# A nanobody on the C-terminal face of a DUF4332 protein

The surface this nanobody covers is mostly a helix and the loop that follows it, near the C-terminus of a DUF4332 domain-containing protein from an unclassified Methanobacterium. All structures and binding changes described here come from computation, and none has been confirmed by measurement.

Target sequence: MSRNKKEPIDKLNNIGIKNTLHLFNRVKTPDDRNEVASETGLSNDEIMRLTKFCDLSRVKWMGPIFARLFLESKADTVEKLSESNPEILYEKLVEINNSKGYTKAKFVENDVRLCVNIAKMVPNVIKY

Starting nanobody: EVQLVESGGGLVQPGGSLRLSCAASGFTISSYDMSWVRQAPGKGLEWVSYIDSYNGNINYADSVKGRFTISRDNSKNTLYLQMNSLRAEDTASYYCARLKQAGETSPVWGQGTLVTVSS

Backbone model:
């Protein structure tokens, strides 16, 4: 069985990062992320993707499926999501989901509009 | 100084009504998206409603649709939440929020007003 899909989680666990809150508190600045990369051996790209996932996960209305969809779009941080045009973003997410099949559940523009508006209630804490 | 001050909370029986007010100062309320958020005892924050500054779009959480109405009075620089048909599950501290715009790092929150629905 390949460990490659689980390897970043194991490396994070080894330094005491066991959940998204722990990770969020360790990746707030570029220096924080460099430290985590040094301690874990994870690449900068892996750390950045994990950072963006933790950031987006703070938008509690959206589940992890929407967080993954947003990661594949230009709205891949809370700040960018909060500044997005919901109509344009909706069309892009439909395109991404048709291509990659992240969810079989149908979502509508208002679902995306709600995510954008909730992101406006979430502080921009991660310094990229 | 930007400030939001909520009022109108209190004790009410199930089926009753309350109107919450959020007086804004230091900015023009019609220039920002505004929201109501609540926190029941021992629970996390729950978004309740928002009103969009651009086109006036209003949206509600499913749990309050048909019972709560968000509105604003620009002449008084005040946001309102009319709460009808109140249930025990509506018991919470209710917060007014000014949603952040591009270039801002955080929303602005009021200190909240407590609504208790109990017989």
């Amino acid at each position: 069985m390949s460990r490659n899909k689980k390897e970043p989680i194991d490396k994070l666990n080894n330094i005491g990062i066991k959940n998204t809150l722990h990770l969020f508190n360790r990746v707030k600045t570029p220096d924080d992320r460099n430290e985590v990369a040094s301690e874990t051996g994870l690449s900068n790209d892996e750390i950045m993707r994990l950072t963006k996932f933790c950031d987006l996960s703070r938008v509690k209305w959206m589940g992890p499926i929407f967080a993954r969809l947003f990661l594949e779009s230009k709205a891949d941080t809370v700040e960018k999501l909060s500044e997005s045009n919901p109509e344009i973003l909706y069309e892009k997410l439909v395109e991404i989901n048709n291509s990659k099949g992240y969810t079989k559940a149908k979502f509508v523009e208002n679902d995306v509009r709600l995510c954008v508006n909730i992101a406006k209630m979430v502080p921009n804490v991660i310094k990229y | 100084e930007v400030q939001l001050v909520e009022s109108g909370g209190g004790l009410v029986q199930p089926g009753g009504s309350l109107r919450l007010s959020c007086a804004a100062s230091g900015f023009t309320i019609s220039s920002y998206d505004m929201s109501w958020v609540r926190q029941a005892p021992g629970k996390g924050l729950e978004w309740v409603s928002y009103i969009d500054s651009y086109n006036g779009n209003i949206n509600y959480a499913d749990s309050v649709k048909g019972r709560f109405t968000i509105s604003r009075d620009n002449s008084k620089n005040t946001l309102y939440l009319q709460m009808n048909s109140l249930r025990a599950e509506d018991t919470a501290s209710y917060y007014c929020a000014r949603l952040k715009q591009a270039g801002e790092t955080s929303p602005v929150w009021g200190q909240g007003t407590l609504v208790t629905v109990s017989s």

Numbering is sequential along each chain and follows no antibody scheme. At the start, the binder's framework residue Trp47 and CDR2 residues Tyr50 and Asn59 meet the target helix between Asn110 and Met121, while Asp33 in CDR1 pairs with target Lys120. CDR3 covers the helix end and the loop out to target Asn124, and also reaches Glu83. Each step mutates the running best, initially this starting design, and is compared with it.

## Step 1: T105S

For the binder in complex with the target, T105S is predicted to be an affinity-neutral change. Thr105 in CDR3 lies against target Asn124, and their backbones are hydrogen-bonded. Serine, shorter by a methyl group, keeps the bond but gives up the packing, which apparently contributes little. Threonine stays.

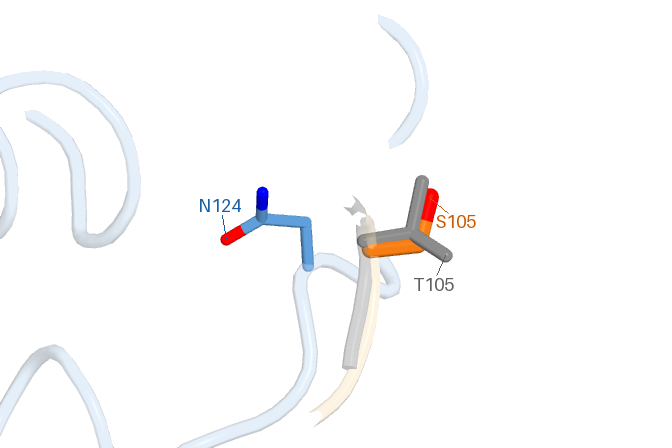
T105S beside target Asn124, with the old side chain gray, the new one orange and target residues blue, as in all the close-ups. Only one of the repeated predictions is pictured each time, with dashes for its possible hydrogen bonds; the text counts only contacts that most of the models share.

## Step 2: N57I

The N57I form of the binder is expected to grip the target less tightly. Neither asparagine nor isoleucine makes a lasting contact with the target from this CDR2 position, so the contacts do not explain the loss. The mutation is dropped.

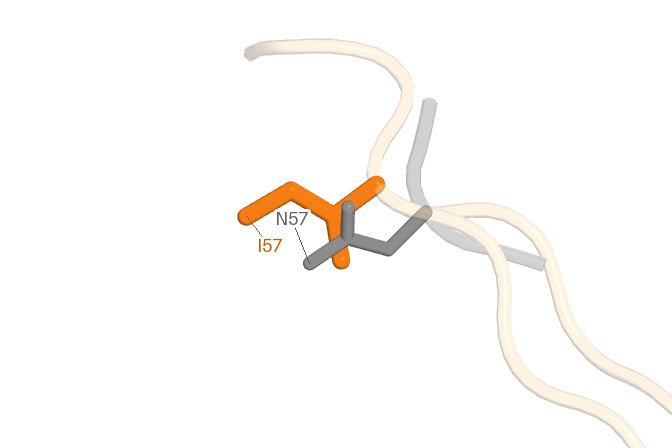
N57I, with no target residue near enough to be drawn.

## Step 3: Y50S

With Y50S, the modelled binder holds the target more loosely. Tyr50 in CDR2 rests against target Leu114 and Asn117 and hydrogen-bonds to the latter, whereas serine only grazes Asn117. The bond from binder Asn59 to target Asn110 also disappears. A hydroxyl without the ring's reach and surface seems insufficient, and tyrosine stays.

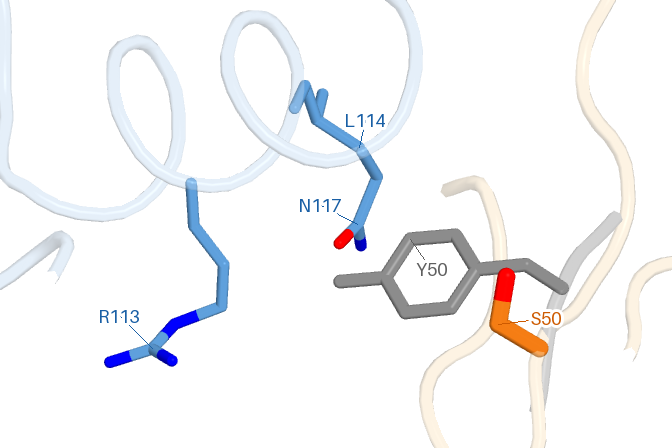
Y50S with target Arg113, Leu114 and Asn117.

## Step 4: S35Y

According to the prediction, S35Y makes the binder far worse at holding the target. Ser35 in CDR1 just brushes target Met121, and with tyrosine there the complex cannot be modelled reliably. The space probably cannot take an aromatic ring. Serine is retained.

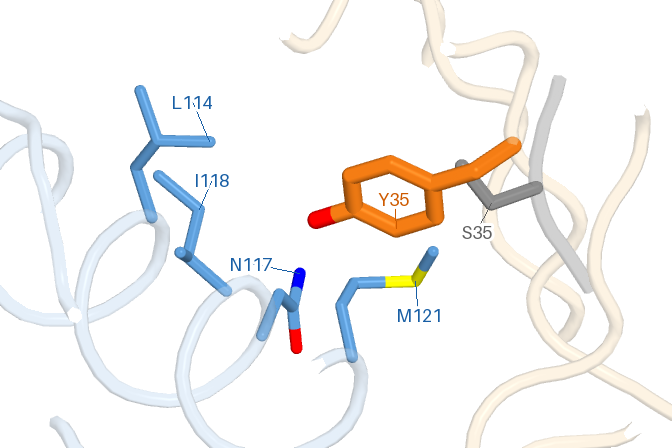
S35Y with target Leu114, Asn117, Ile118 and Met121.

## Step 5: Y50E

Y50E weakens the computed interaction with the target. The tyrosine that covers target Leu114 and bonds to Asn117 is gone, and no dependable binding arrangement emerges. Glutamate can accept hydrogen bonds but, like serine, offers no ring to lay against leucine, a plausible shared weakness. It is not kept.

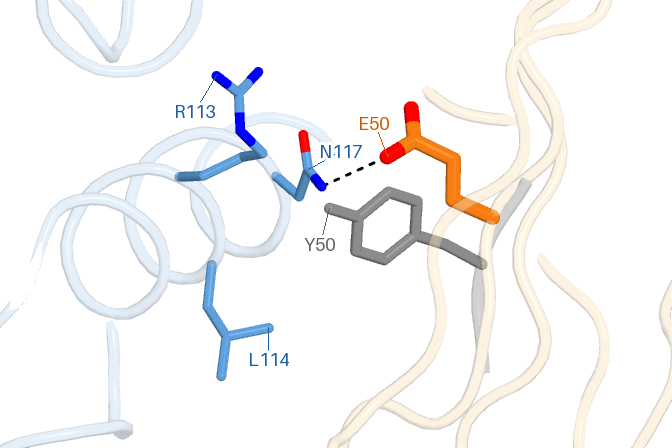
Y50E with target Arg113, Leu114 and Asn117.

## Step 6: L99F

When L99F goes into the binder, predicted affinity falls sharply. Leu99 in CDR3 nestles against target Lys120 and Met121, while the phenylalanine variant has no well-defined placement on the target. Both residues are hydrophobic, so the larger, rigid ring is the likely difficulty. Leucine stays.

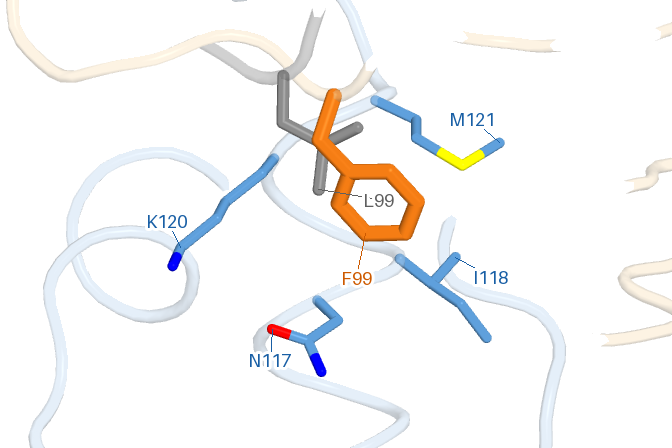
L99F with target Asn117, Ile118, Lys120 and Met121.

## Step 7: T105L

In the modelled complex, T105L is an affinity-reducing change. Leucine preserves the backbone bond to target Asn124 but loses threonine's packing. Serine loses that packing harmlessly, so the likelier fault is a larger, nonpolar side chain beside a polar amide. The running best is unchanged.

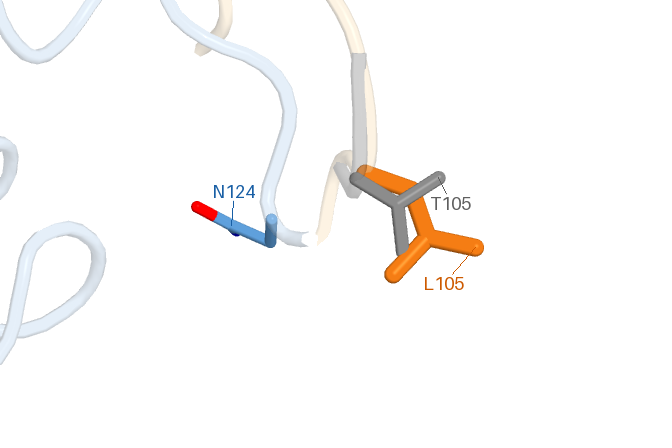
T105L beside target Asn124.

## Step 8: K100Y

The K100Y form is predicted to grip the target far less tightly. Lys100 in CDR3 hydrogen-bonds to the backbone of target Ala119 and Val122 and to Asn124, pairs backbones with Lys120, and lies against Lys120 and Asn124. Tyrosine yields no trustworthy complex. Lysine's positive tip plausibly suits the carbonyls exposed where a helix ends, and it is retained.

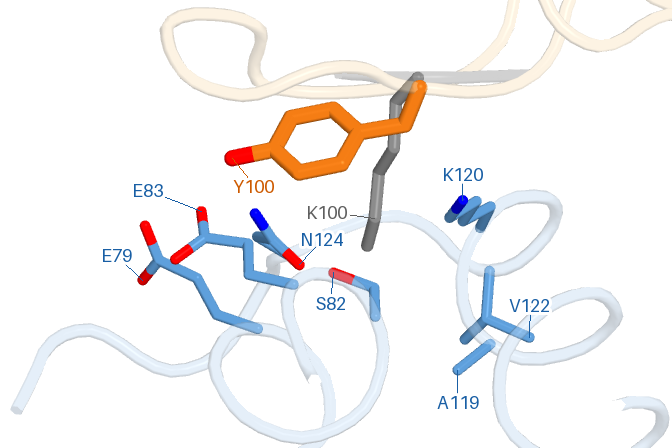
K100Y laid onto the earlier design's pose, with target residues including Ala119, Lys120, Val122 and Asn124.

## Step 9: L99I

Once L99I is introduced, the binder is expected to bind much more loosely. Leucine's fit against target Lys120 and Met121 gives way to an uncertain arrangement. Isoleucine is the same size but branches nearer the backbone, which suggests a problem of shape. The mutation is discarded.

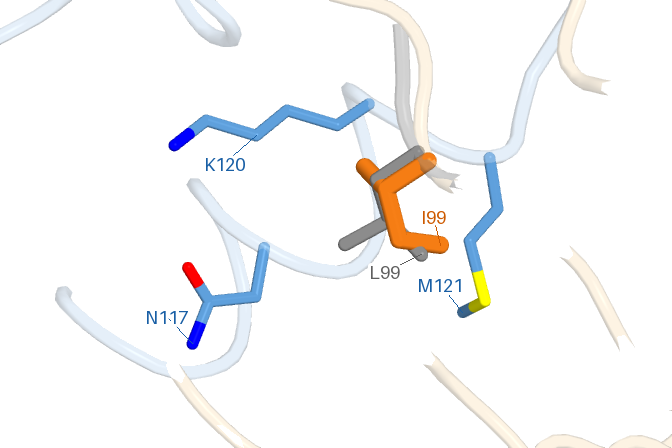
L99I with target Asn117, Lys120 and Met121.

## Step 10: L99G

By the prediction, L99G leaves the binder about as good at holding the target. Glycine scarcely reaches target Lys120 and Met121, and binder Trp47 loses its packing against Met121. Leucine's contacts thus appear dispensable, and this position seems to tolerate empty space better than an ill-fitting side chain. With no gain, leucine stays.

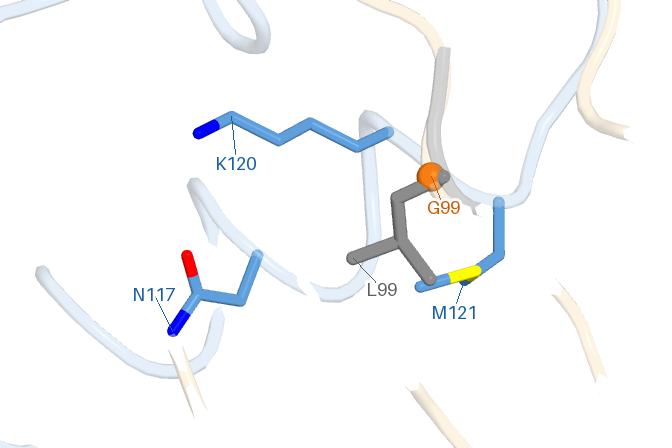
L99G with target Asn117, Lys120 and Met121.

## Step 11: T105N

T105N strengthens the predicted interaction with the target. Asparagine keeps both the backbone bond and the packing against target Asn124, and adds a side-chain hydrogen bond to it. Amides can both donate and accept such bonds, and this match probably supplies what threonine, serine and leucine do not. The variant becomes the running best.

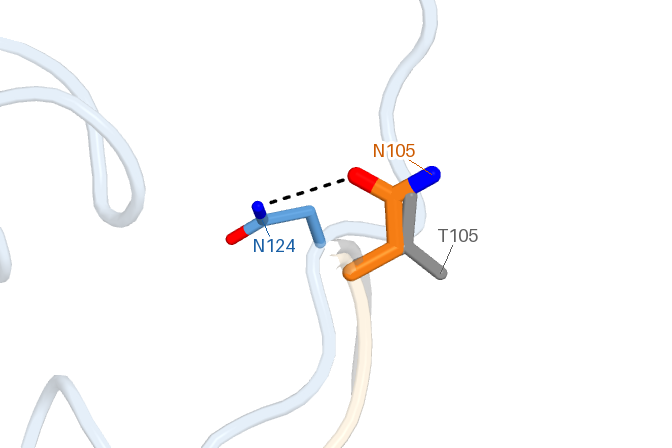
T105N beside target Asn124.

## Step 12: L99I

With L99I placed in the Asn105 design, computed affinity falls steeply. Leucine again lies against target Lys120 and Met121, and isoleucine again leaves the binder's placement unresolved. The added bond nearby does not appear to offset the awkward branching, so leucine remains.

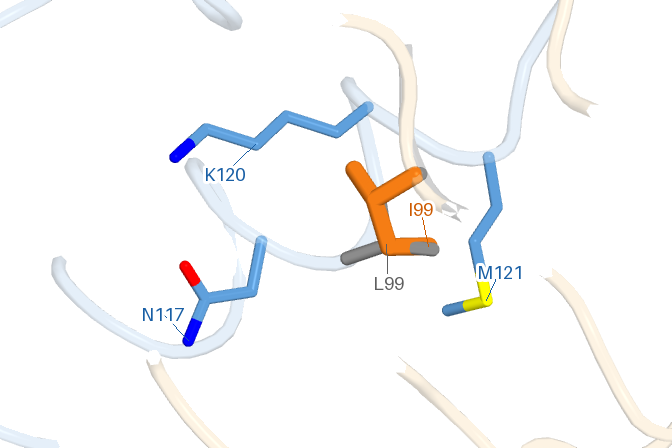
L99I laid onto the earlier design's pose, with target Asn117, Lys120 and Met121.

## Step 13: S106H

For the modelled complex, S106H is essentially affinity-neutral. Ser106 in CDR3 only skims target Pro123, whereas histidine settles against it. Aromatic rings often pair well with proline, but this contact brings no evident benefit and is not carried forward.

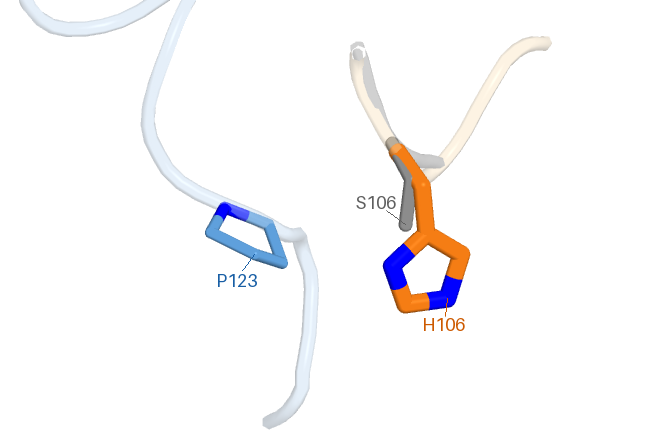
S106H beside target Pro123.

## Step 14: D52E

The D52E form of the binder is predicted to grip the target more tightly. Asp52 in CDR2 has no persistent partner on the target. Glutamate forms a salt bridge with target Arg113 and a hydrogen bond to Asn117, and binder Ser35 now packs against Met121. The charge is unchanged, so the extra methylene's reach is the likely cause. The running best now carries Glu52 and Asn105.

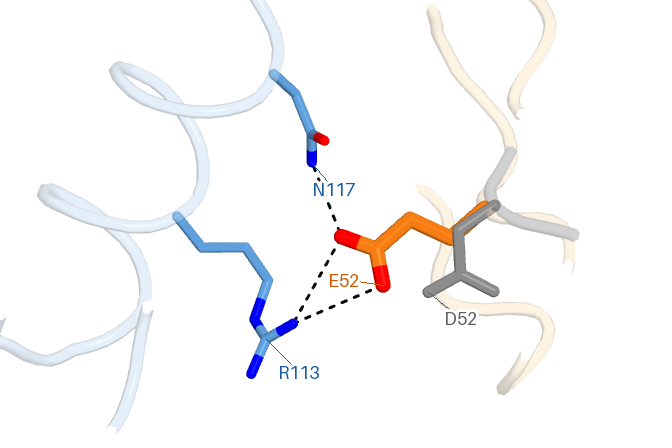
D52E with target Arg113 and Asn117.

## Step 15: K100Q

With K100Q, the binder is expected to bind far more loosely. Lysine's bonds to target Ala119, Lys120, Val122 and Asn124 give way to a complex that cannot be placed with confidence. Glutamine is flexible and polar, so tyrosine's bulk is unlikely to be the whole story. Neither replacement offers a positive charge, and lysine stays.

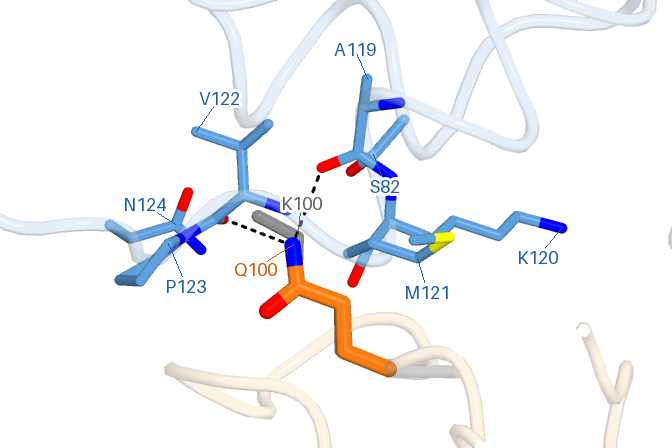
K100Q with target Ser82 and the stretch from Ala119 to Asn124.

## Step 16: Y50N

The prediction has Y50N making the binder worse at holding the target. Asparagine loses tyrosine's contact with target Leu114 and hardly meets Asn117. Binder Pro107 gains packing against Pro123, but Ser35 loses its packing against Met121 and Asn59 its bond to Asn110. As with serine, removing the ring seems to unsettle neighboring contacts. Tyrosine is kept.

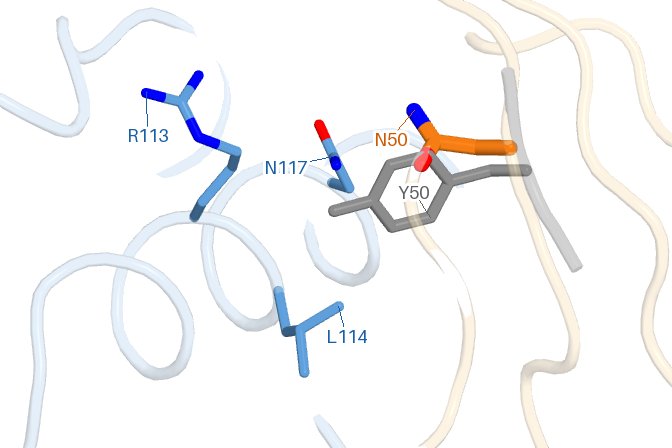
Y50N with target Arg113, Leu114 and Asn117.

## Step 17: D33A

D33A leaves the computed interaction largely alone. Binder Asp33 forms a salt bridge with target Lys120, and alanine makes no lasting contact. The bridge may barely repay the cost of stripping water from its charges, though the contacts cannot establish this. Aspartate remains.

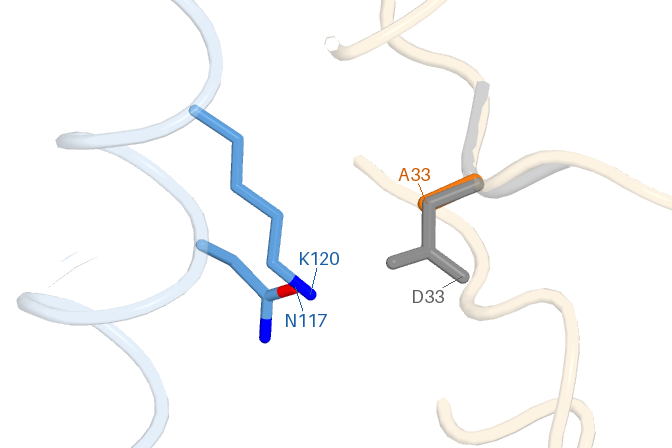
D33A with target Asn117 and Lys120.

## Step 18: K100Y

When K100Y enters the design carrying Glu52 and Asn105, predicted affinity drops heavily. Lysine's network around target Ala119, Val122 and Asn124 is again replaced by no reliable arrangement. The added bonds elsewhere apparently cannot substitute for it, and the mutation is dropped.

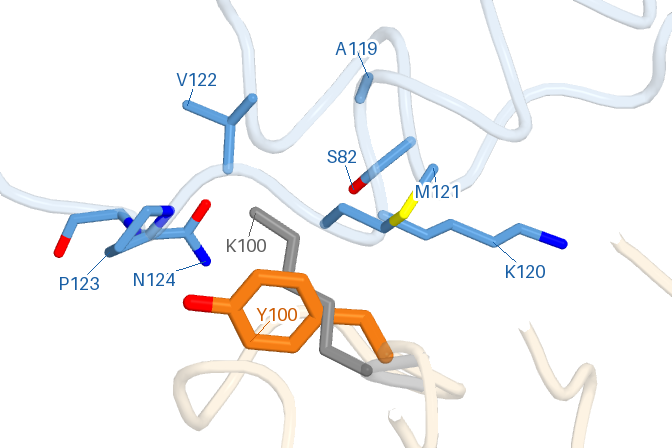
K100Y laid onto the earlier design's pose, with target Ser82 and Ala119 through Asn124.

## The resulting design

The best design overall combines T105N and D52E. It is predicted to bind far better than the starting nanobody, although confidence in its modelled interface is only moderate.

Final nanobody: EVQLVESGGGLVQPGGSLRLSCAASGFTISSYDMSWVRQAPGKGLEWVSYIESYNGNINYADSVKGRFTISRDNSKNTLYLQMNSLRAEDTASYYCARLKQAGENSPVWGQGTLVTVSS

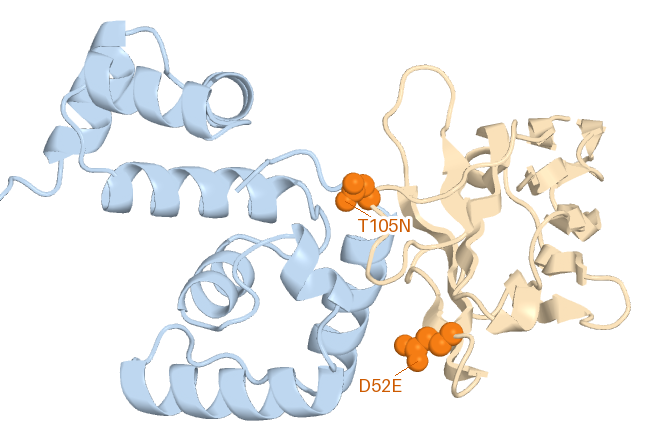
The whole final complex, with the target pale blue, the binder pale orange and the changed side chains, Glu52 and Asn105, as orange spheres.

## What this target wants from a binder

The predictions favor lysine at binder position 100, bonding to the target backbone at the helix end, and tyrosine at 50, covering Leu114 and bonding to Asn117. They also favor polar groups that reach a partner: glutamate at 52 for target Arg113 and Asn117, and asparagine at 105 for Asn124. Binder Trp47 lies against target Trp61, Leu114, Ile118 and Met121 in the final model, but its contribution is untested.

Near target Met121, the predictions favor a small serine at binder position 35 and leucine or glycine at 99. They argue against tyrosine at 35, phenylalanine or isoleucine at 99, leucine at 105, isoleucine at 57, and every replacement tried at 50 and 100. Losing the salt bridge at 33 or adding ring packing at 106 makes little predicted difference, so a visible contact is not necessarily a valuable one.